Researcher: The target is a FeoC domain-containing protein from Sutterella sp. AM11-39, annotated as a helix-turn-helix transcriptional regulator. Our sequence may be just one domain of it, and the binder is a nanobody.

Target sequence: MSLLMDIQDYLRRYGTATQPELAQQFRTTFEMVEMVAETLRTKGKVRFTKVLPACASGACSGSCAQTPKHDEGKRVPVRVYEWIGTKP

Starting nanobody: QVQLQESGGGLVQAGGSLRLSCAASGRTSNILAMGWFRQAPGKEREFVAAIILSGGITNYADSVKGRFTISRDNAKNTVYLQMNSLKPEDTAVYYCAALRRISSDSRAFYWGQGTQVTVSS

Folding the sequences together gives this model.
Amino acid sequence: MSLLMDIQDYLRRYGTATQPELAQQFRTTFEMVEMVAETLRTKGKVRFTKVLPACASGACSGSCAQTPKHDEGKRVPVRVYEWIGTKP
Amino acid sequence: QVQLQESGGGLVQAGGSLRLSCAASGRTSNILAMGWFRQAPGKEREFVAAIILSGGITNYADSVKGRFTISRDNAKNTVYLQMNSLKPEDTAVYYCAALRRISSDSRAFYWGQGTQVTVSS
Repeated sequence: MSLLMDIQDYLRRYGTATQPELAQQFRTTFEMVEMVAETLRTKGKVRFTKVLPACASGACSGSCAQTPKHDEGKRVPVRVYEWIGTKP
Repeated sequence: QVQLQESGGGLVQAGGSLRLSCAASGRTSNILAMGWFRQAPGKEREFVAAIILSGGITNYADSVKGRFTISRDNAKNTVYLQMNSLKPEDTAVYYCAALRRISSDSRAFYWGQGTQVTVSS
């Protein structure tokens, strides 16, 4: 019901989640996740980083260092939220 | 590059209503979402309500659901927060926020200066 509490409980339980994962899980948009999660970030309960998704095959050793420039090279960094609050 | 100006705050008795406005100016074409946060004395800033500009999807904090309504006027780049059935617990500085796309993979928050809402019992 409360998206804020849903995101908080999910991250507390699983440790991390991507922005698309949260949006899909709670049937909302990337932007709404970002708006709502800002409260968790300012309270020091969550931080985020950006991670390049796995290269074309869904797995990538290293950084996928060169963003492919030709076709199919749509590797846009994905926001990953990490729980940094108190653990049980 | 985005300026947000809040208005409509003030003093109101419990049970009363207020309507906050937030006008966005500057580079507004890439604003993706707007919303309201609040900060009460001794507390951290917290989410109140948000609206996604492209589809009008809204979300509210549990503490205000059913009492507050966020809406927008795209012609004026303005969002509103209609606050009904106000309680002393709603007393806070209310901040307008905008989430703007700054590149294909980057967004930034912009904040207004805040407007004081005081609900007396």

Where is the site?

Modeller: Mainly on a target helix, where Met32, Met35 and Val36 lie among Glu31, Glu34 and Glu38, with Leu3, Lys50 and Pro77 also contributing. Numbering runs sequentially along each chain, without an antibody scheme. All structures and outcomes here are computed, with no experiment behind them.

Researcher: The first variant combines p.Leu32Tyr, p.Ile52Ser and p.Leu99Phe, in CDR1, CDR2 and CDR3 respectively. All the original residues touch target Glu31, with Ile52 also reaching Met32 and Leu99 reaching Glu34. Would predicted binding get stronger?

Modeller: No, it would weaken greatly. The variant has no reliable placement on the target. Aromatic rings may crowd the helix, or serine may cover too little, but their effects can't be separated.

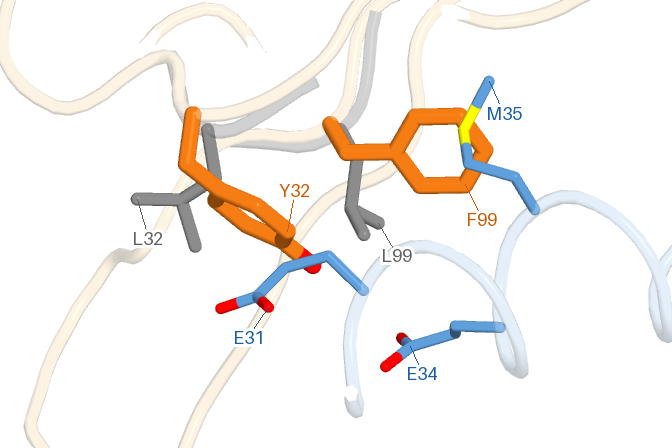
Binder p.Leu99Phe and p.Leu32Tyr, overlaid on the earlier pose near target Glu31, Glu34 and Met35, with old side chains gray, new ones orange and target residues blue. Dashes in these pictures mark polar contacts in a single prediction; the text follows the consensus of the predictions, so the two can differ.

Researcher: Binder Gly55 in CDR2 has no lasting target contact. Does p.Gly55Asn improve binding?

Modeller: Yes, predicted binding goes up, making this the running best. Asn55 makes no lasting contact either. Binder Arg107 no longer sits near the like-charged target Arg79, but the contacts don't explain how that follows.

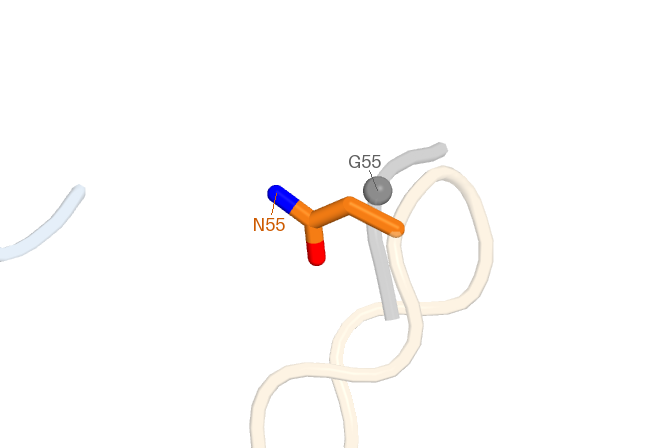
Binder p.Gly55Asn, with no target residue close enough to draw.

Researcher: Take p.Ile52Thr, p.Asp105Ser and p.Phe109Ala. Ile52 touches target Glu31 and Met32. In CDR3, Asp105 has a backbone hydrogen bond with target Lys50 and touches Val76 and Pro77, while Phe109 covers target Glu34, Met35 and Glu38. Is the binder likely to be stickier?

Modeller: No, it's predicted to be far less sticky, with no dependable docking. Every replacement is smaller, so together they may remove too much contact surface.

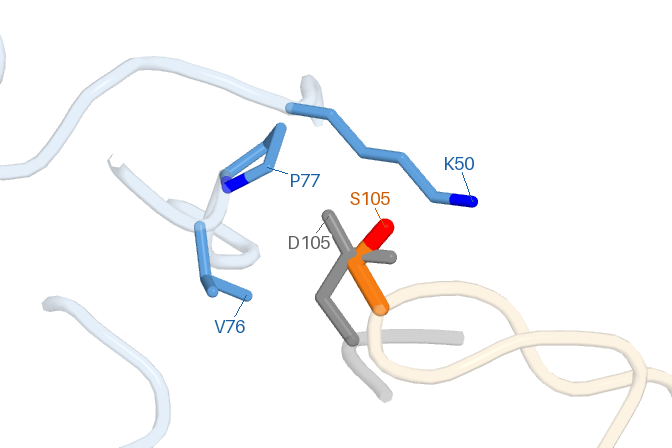
Binder p.Asp105Ser near target Lys50, Val76 and Pro77.

Researcher: Say what p.Asp105Asn, p.Ser106Gly and p.Phe109Leu do. Asp105 and Phe109 start with those same contacts, and Ser106 grazes target Lys50.

Modeller: They loosen the modelled interaction sharply. Asn105 keeps target Val76 and Pro77 but loses the hydrogen bond, Gly106 makes no lasting contact, and Leu109 retains only Glu38. Binder Leu99 also loses its contact with target Met35. Thinner coverage of the helix probably contributes.

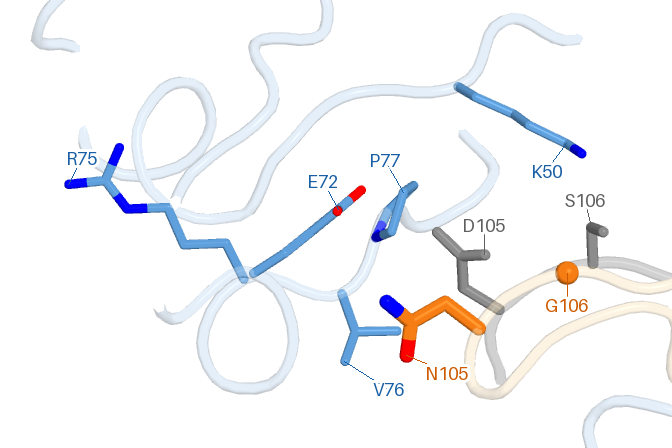
Binder p.Asp105Asn and p.Ser106Gly near target Lys50, Val76 and Pro77.

Researcher: With p.Asp105Tyr alone, replacing the residue that bonds to target Lys50, would binding strengthen?

Modeller: No, it's expected to weaken. Tyr105 still rests against target Val76 and Pro77, but the backbone hydrogen bond disappears. A small acidic residue may suit the lysine's surroundings better.

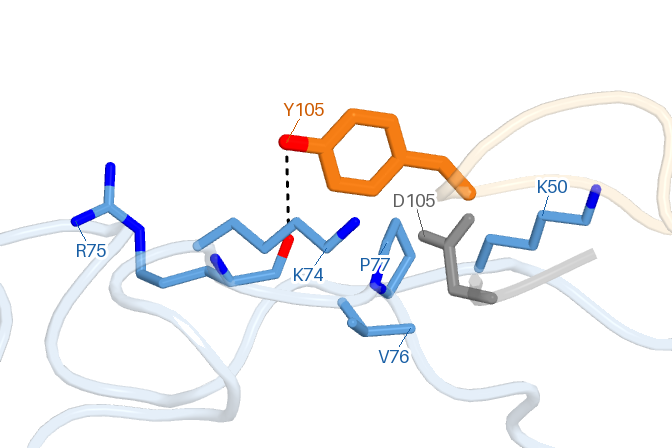
Binder p.Asp105Tyr near target Lys50, Val76 and Pro77.

Researcher: Binder Asn59 in CDR2 lies against target Leu3 and Met32. Does p.Asn59Tyr bind better?

Modeller: No, predicted binding is much worse, and the complex has no trustworthy arrangement. Hydrophobic neighbours can welcome a ring, but there may be no room here.

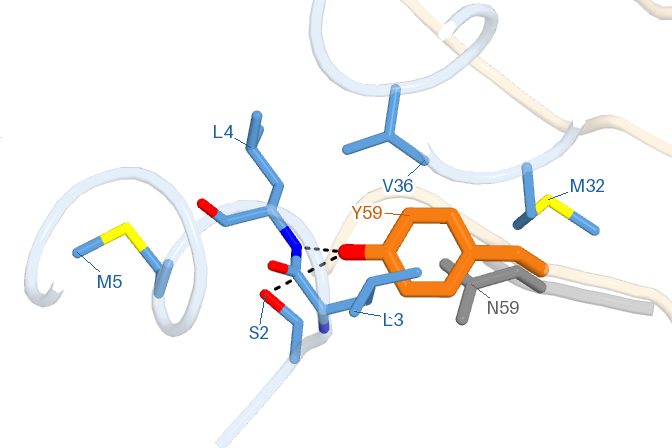
Binder p.Asn59Tyr near target Leu3, Met32 and Val36.

Researcher: Consider p.Leu32Met, p.Asp105Tyr and p.Phe109Tyr, where the old residues meet target Glu31, the Lys50 region and the helix around Met35, respectively. Likely stickier?

Modeller: No, far less sticky in the prediction, without a credible binding position. The Asp105 mutation is unfavorable alone, and the larger drop suggests that one or both companions add to the cost.

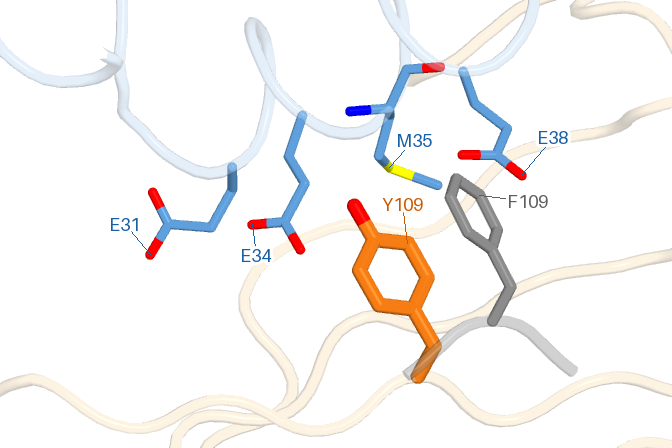
Binder p.Phe109Tyr near target Glu34, Met35 and Glu38.

Researcher: What do p.Leu32Tyr, p.Thr58Asn and p.Leu99Pro do? Leu32 touches target Glu31, Thr58 in CDR2 brushes target Met32, and Leu99 spans target Glu31, Glu34 and Met35.

Modeller: They greatly loosen the predicted interaction. Tyr32 and Asn58 keep their predecessors' contacts, but Pro99 holds only target Met35. Binder Ile52 gains target Thr29, while binder Ala33 loses Met35 and binder Arg107 loses its packing and salt bridge with Glu34. Proline restricts the backbone and may reshape CDR3.

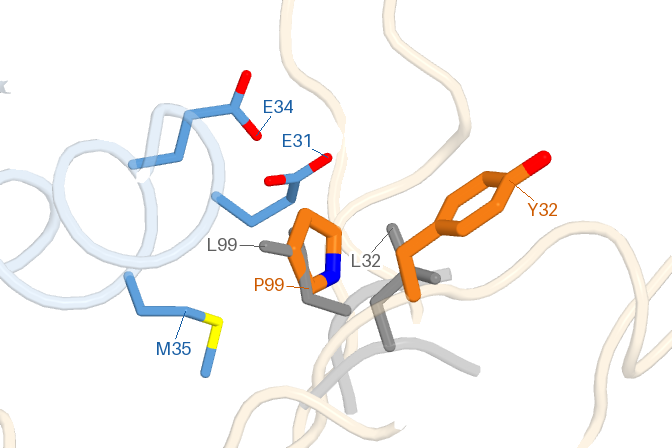
Binder p.Leu99Pro and p.Leu32Tyr near target Glu31, Glu34 and Met35.

Researcher: Suppose the binder carries p.Thr58Phe, p.Asp105Asn and p.Phe109Gly, changing its light touch on target Met32, its link to Lys50 and its cover over Met35. Would binding strengthen?

Modeller: No, it's predicted to weaken greatly, and the placement becomes uncertain. Glycine removes the whole side chain from a broad helix contact, a plausible cause that this combination can't isolate.

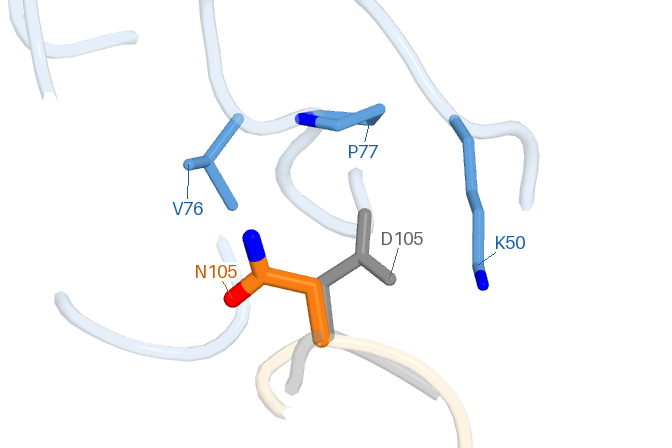
Binder p.Asp105Asn, overlaid on the earlier pose near target Lys50, Val76 and Pro77.

Researcher: Binder Gly35 in CDR1 only just reaches target Met35. Does p.Gly35Phe improve binding?

Modeller: No, computed binding falls steeply, with no reliable docking. Glycine probably leaves space for the methionine or neighbouring binder side chains, which a ring would take away.

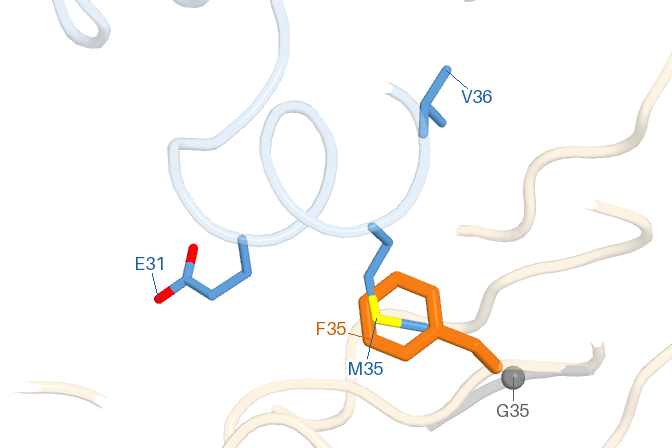
Binder p.Gly35Phe, overlaid on the earlier pose near target Glu31, Met35 and Val36.

Researcher: Now p.Ile57Ser, p.Ser106Glu and p.Arg107Thr. Ile57 in CDR2 grazes target Met32, and Ser106 grazes target Lys50. Arg107 hydrogen-bonds to target Gln19 and forms a salt bridge with Glu34. Likely stickier?

Modeller: Yes, predicted stickier, so all three mutations join Asn55 in the running best. Ser57 still brushes target Met32, Glu106 forms a salt bridge with Lys50, and Thr107 hydrogen-bonds to Glu34. The new charge pair may help offset arginine's lost bonds, though no single mutation can take the credit.

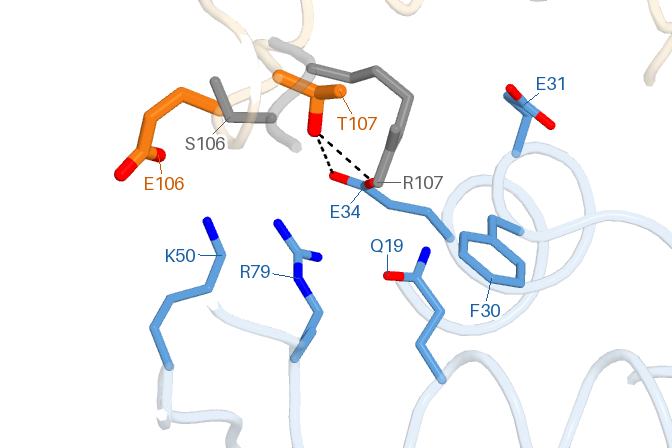
Binder p.Arg107Thr and p.Ser106Glu near target Gln19, Glu34, Lys50 and Arg79.

Researcher: Say what p.Ile52Val, p.Leu53Arg and p.Ser54Arg do in CDR2. Ile52 touches target Glu31 and Met32, while the others have no persistent contact.

Modeller: They tighten the predicted interaction and are carried into the running best. Val52 preserves both contacts, Arg53 has no lasting partner, and Arg54 forms a salt bridge with target Glu31. Binder framework Phe47 also gains target Met35. Positive charge plausibly suits this acidic helix, although the mutations aren't tested separately.

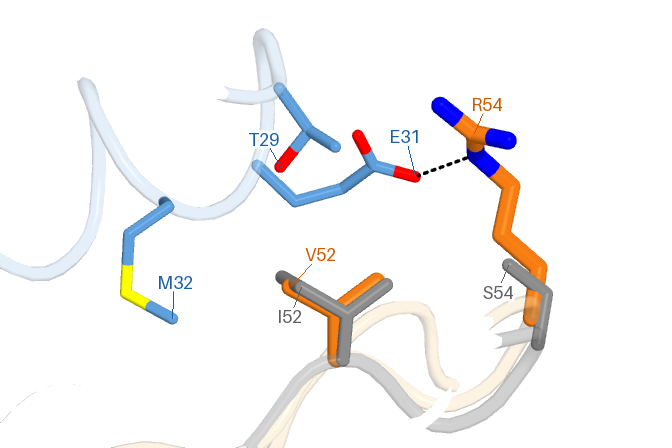
Binder p.Ile52Val and p.Ser54Arg near target Thr29, Glu31 and Met32.

Researcher: Take p.Gly35Val, p.Arg54Asn and p.Leu99Ile. Gly35 skims target Met35, Arg54 pairs with Glu31, and Leu99 lies across Glu31, Glu34 and Met35. Would binding get stronger?

Modeller: No, it's expected to weaken greatly, with no convincing arrangement of the complex. Asparagine cannot form the salt bridge, and valine and isoleucine, which branch near the backbone, may fit poorly. Any could contribute.

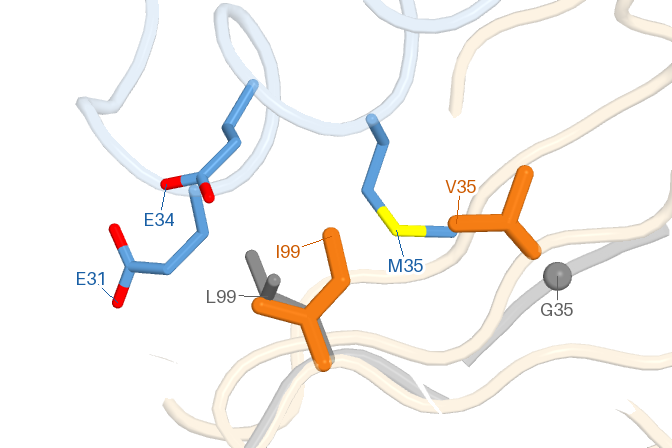
Binder p.Leu99Ile and p.Gly35Val, overlaid on the earlier pose near target Glu31, Glu34 and Met35.

Researcher: Do p.Leu32Arg, p.Ser57Leu and p.Phe109Tyr improve binding? The old residues meet target Glu31, Met32 lightly, and the helix around Met35, respectively.

Modeller: No, predicted binding is much worse. Arg32 touches target Glu31 without a salt bridge, and Leu57 reaches target Thr28. Tyr109 keeps its packing and adds hydrogen bonds to the target backbone at Glu34 and Met35. However, binder Val52 loses Glu31 and binder Trp111 loses Glu38, so the new bonds may come at the expense of overall fit.

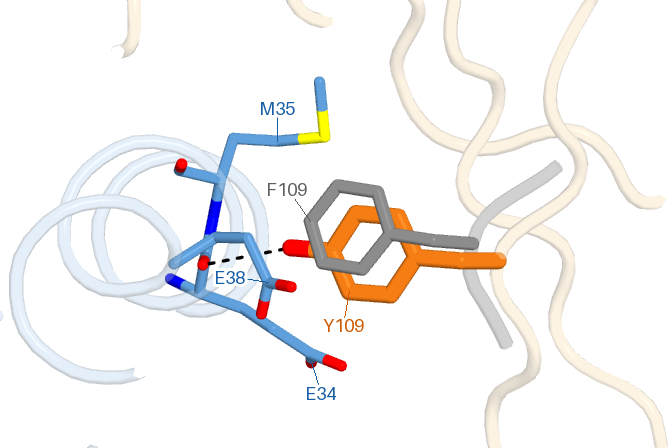
Binder p.Phe109Tyr near target Glu34, Met35 and Glu38.

Researcher: Consider p.Asn30Gly in CDR1 with p.Thr107Arg and p.Ala108Glu in CDR3. Only Thr107 has a steady contact, its hydrogen bond to target Glu34. Likely stickier?

Modeller: No, less sticky in the prediction. Gly30 and Glu108 find no lasting partners, and binder Asp62 gains target Met1. Arg107 restores its bonds to target Gln19 and Glu34 but sits near Arg79. That repulsion may contribute, as may Glu108 adding negative charge against an acidic target helix.

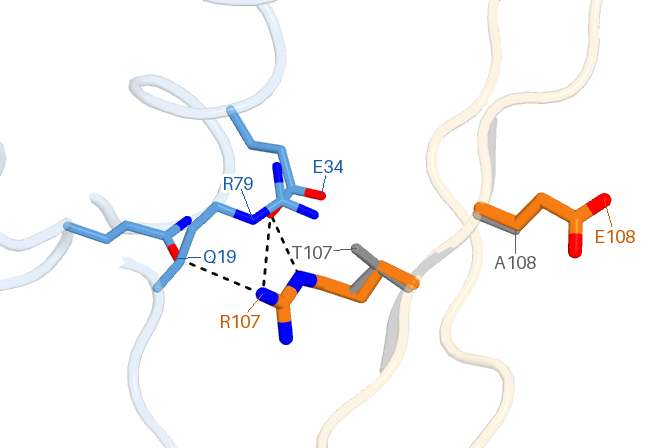
Binder p.Thr107Arg and p.Ala108Glu near target Gln19, Glu34 and Arg79.

Researcher: What does p.Leu99Glu do alone, where leucine rests on target Glu31, Glu34 and Met35?

Modeller: It loosens the modelled interaction severely, leaving no dependable placement. An acid between target glutamates probably meets repulsion and covers the methionine poorly. Neutral replacements also appear in unfavorable variants, so leucine's shape may matter too.

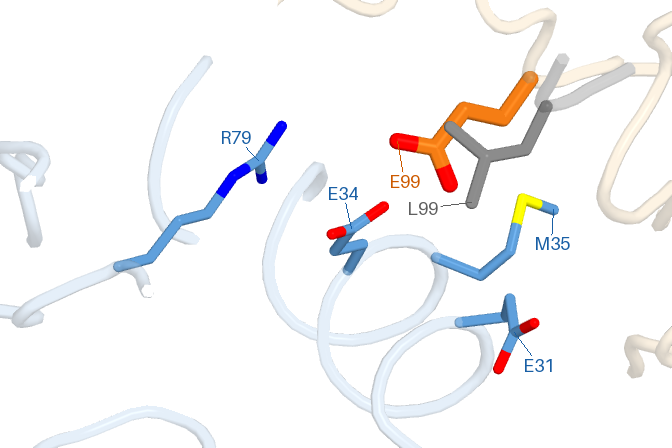
Binder p.Leu99Glu near target Glu31, Glu34, Met35 and Arg79.

Researcher: Take p.Ala50Val, p.Leu99Tyr and p.Asp105Ile. Ala50 in CDR2 touches target Met32 and Met35, Leu99 has those same helix contacts, and Asp105 meets target Lys50 and Pro77. Would binding strengthen?

Modeller: No, the prediction is far weaker, and the docking is unreliable. Added bulk near the methionines could cause crowding, but the Asp105 mutation may share responsibility.

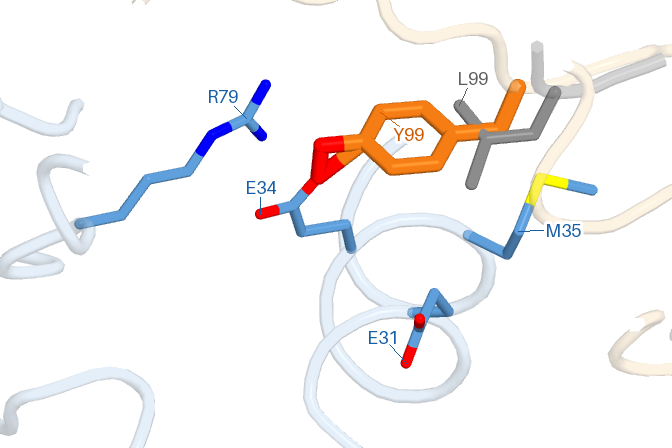
Binder p.Leu99Tyr near target Glu31, Glu34 and Met35.

Researcher: Binder Leu32 rests against target Glu31. Does p.Leu32Phe alone bind better?

Modeller: No, predicted binding drops sharply, with no well-supported pose. Every variant replacing this leucine fares badly, suggesting that its shape matters for the contact or for CDR1 itself.

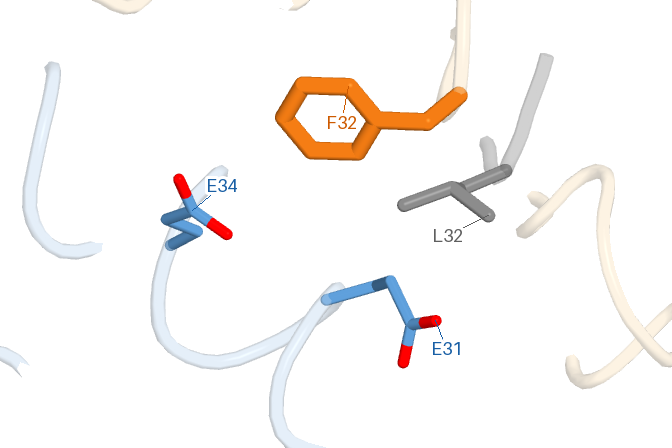
Binder p.Leu32Phe near target Glu31 and Glu34.

Researcher: Binder Thr107 hydrogen-bonds to target Glu34. Is p.Thr107Asp likely to be stickier?

Modeller: No, it's predicted to be less sticky. Asp107 touches target Glu34, but like charges replace the hydrogen bond. With target Arg79 nearby too, a neutral hydroxyl may suit this spot better than either charge.

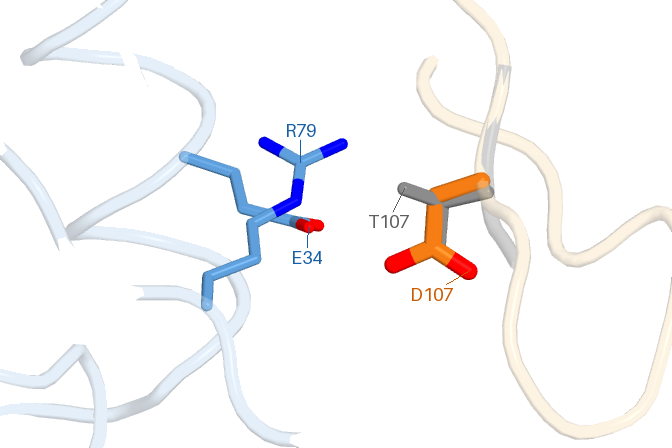
Binder p.Thr107Asp near target Glu34 and Arg79.

Researcher: Which design is best overall?

Modeller: The one carrying p.Ile52Val, p.Leu53Arg, p.Ser54Arg, p.Gly55Asn, p.Ile57Ser, p.Ser106Glu and p.Arg107Thr. Its predicted binding is far better than the start's, and its interface is modelled with confidence.

Final nanobody: QVQLQESGGGLVQAGGSLRLSCAASGRTSNILAMGWFRQAPGKEREFVAAIVRRNGSTNYADSVKGRFTISRDNAKNTVYLQMNSLKPEDTAVYYCAALRRISSDETAFYWGQGTQVTVSS

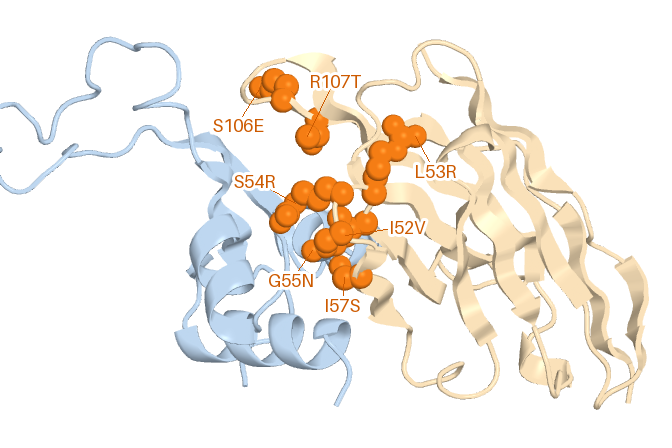
The whole final complex, with the target pale blue, the binder pale orange and side chains that differ from the start as orange spheres.

Researcher: What does this target want from a binder?

Modeller: The predictions favor a close, largely hydrophobic fit around target Met32 and Met35. On the binder, that means Leu99 and Phe109 across the helix, Leu32 and Val52 by target Glu31, small Ala33, Gly35 and Ala50, and compact Asn59. Framework Phe37, Phe47 and Trp111 extend the surface. Support for Phe109 and Ala50 comes only from combined mutations.

Around that core, they favor matched polar partners: binder Arg54 for target Glu31, Asp105 and Glu106 for target Lys50, and neutral Thr107 for target Glu34. Binder Asn55 helps without an evident contact. They disfavor aromatic rings at binder positions 32, 35, 59 and 105, acids at 99 and 107, and combinations that strip side-chain cover from the helix.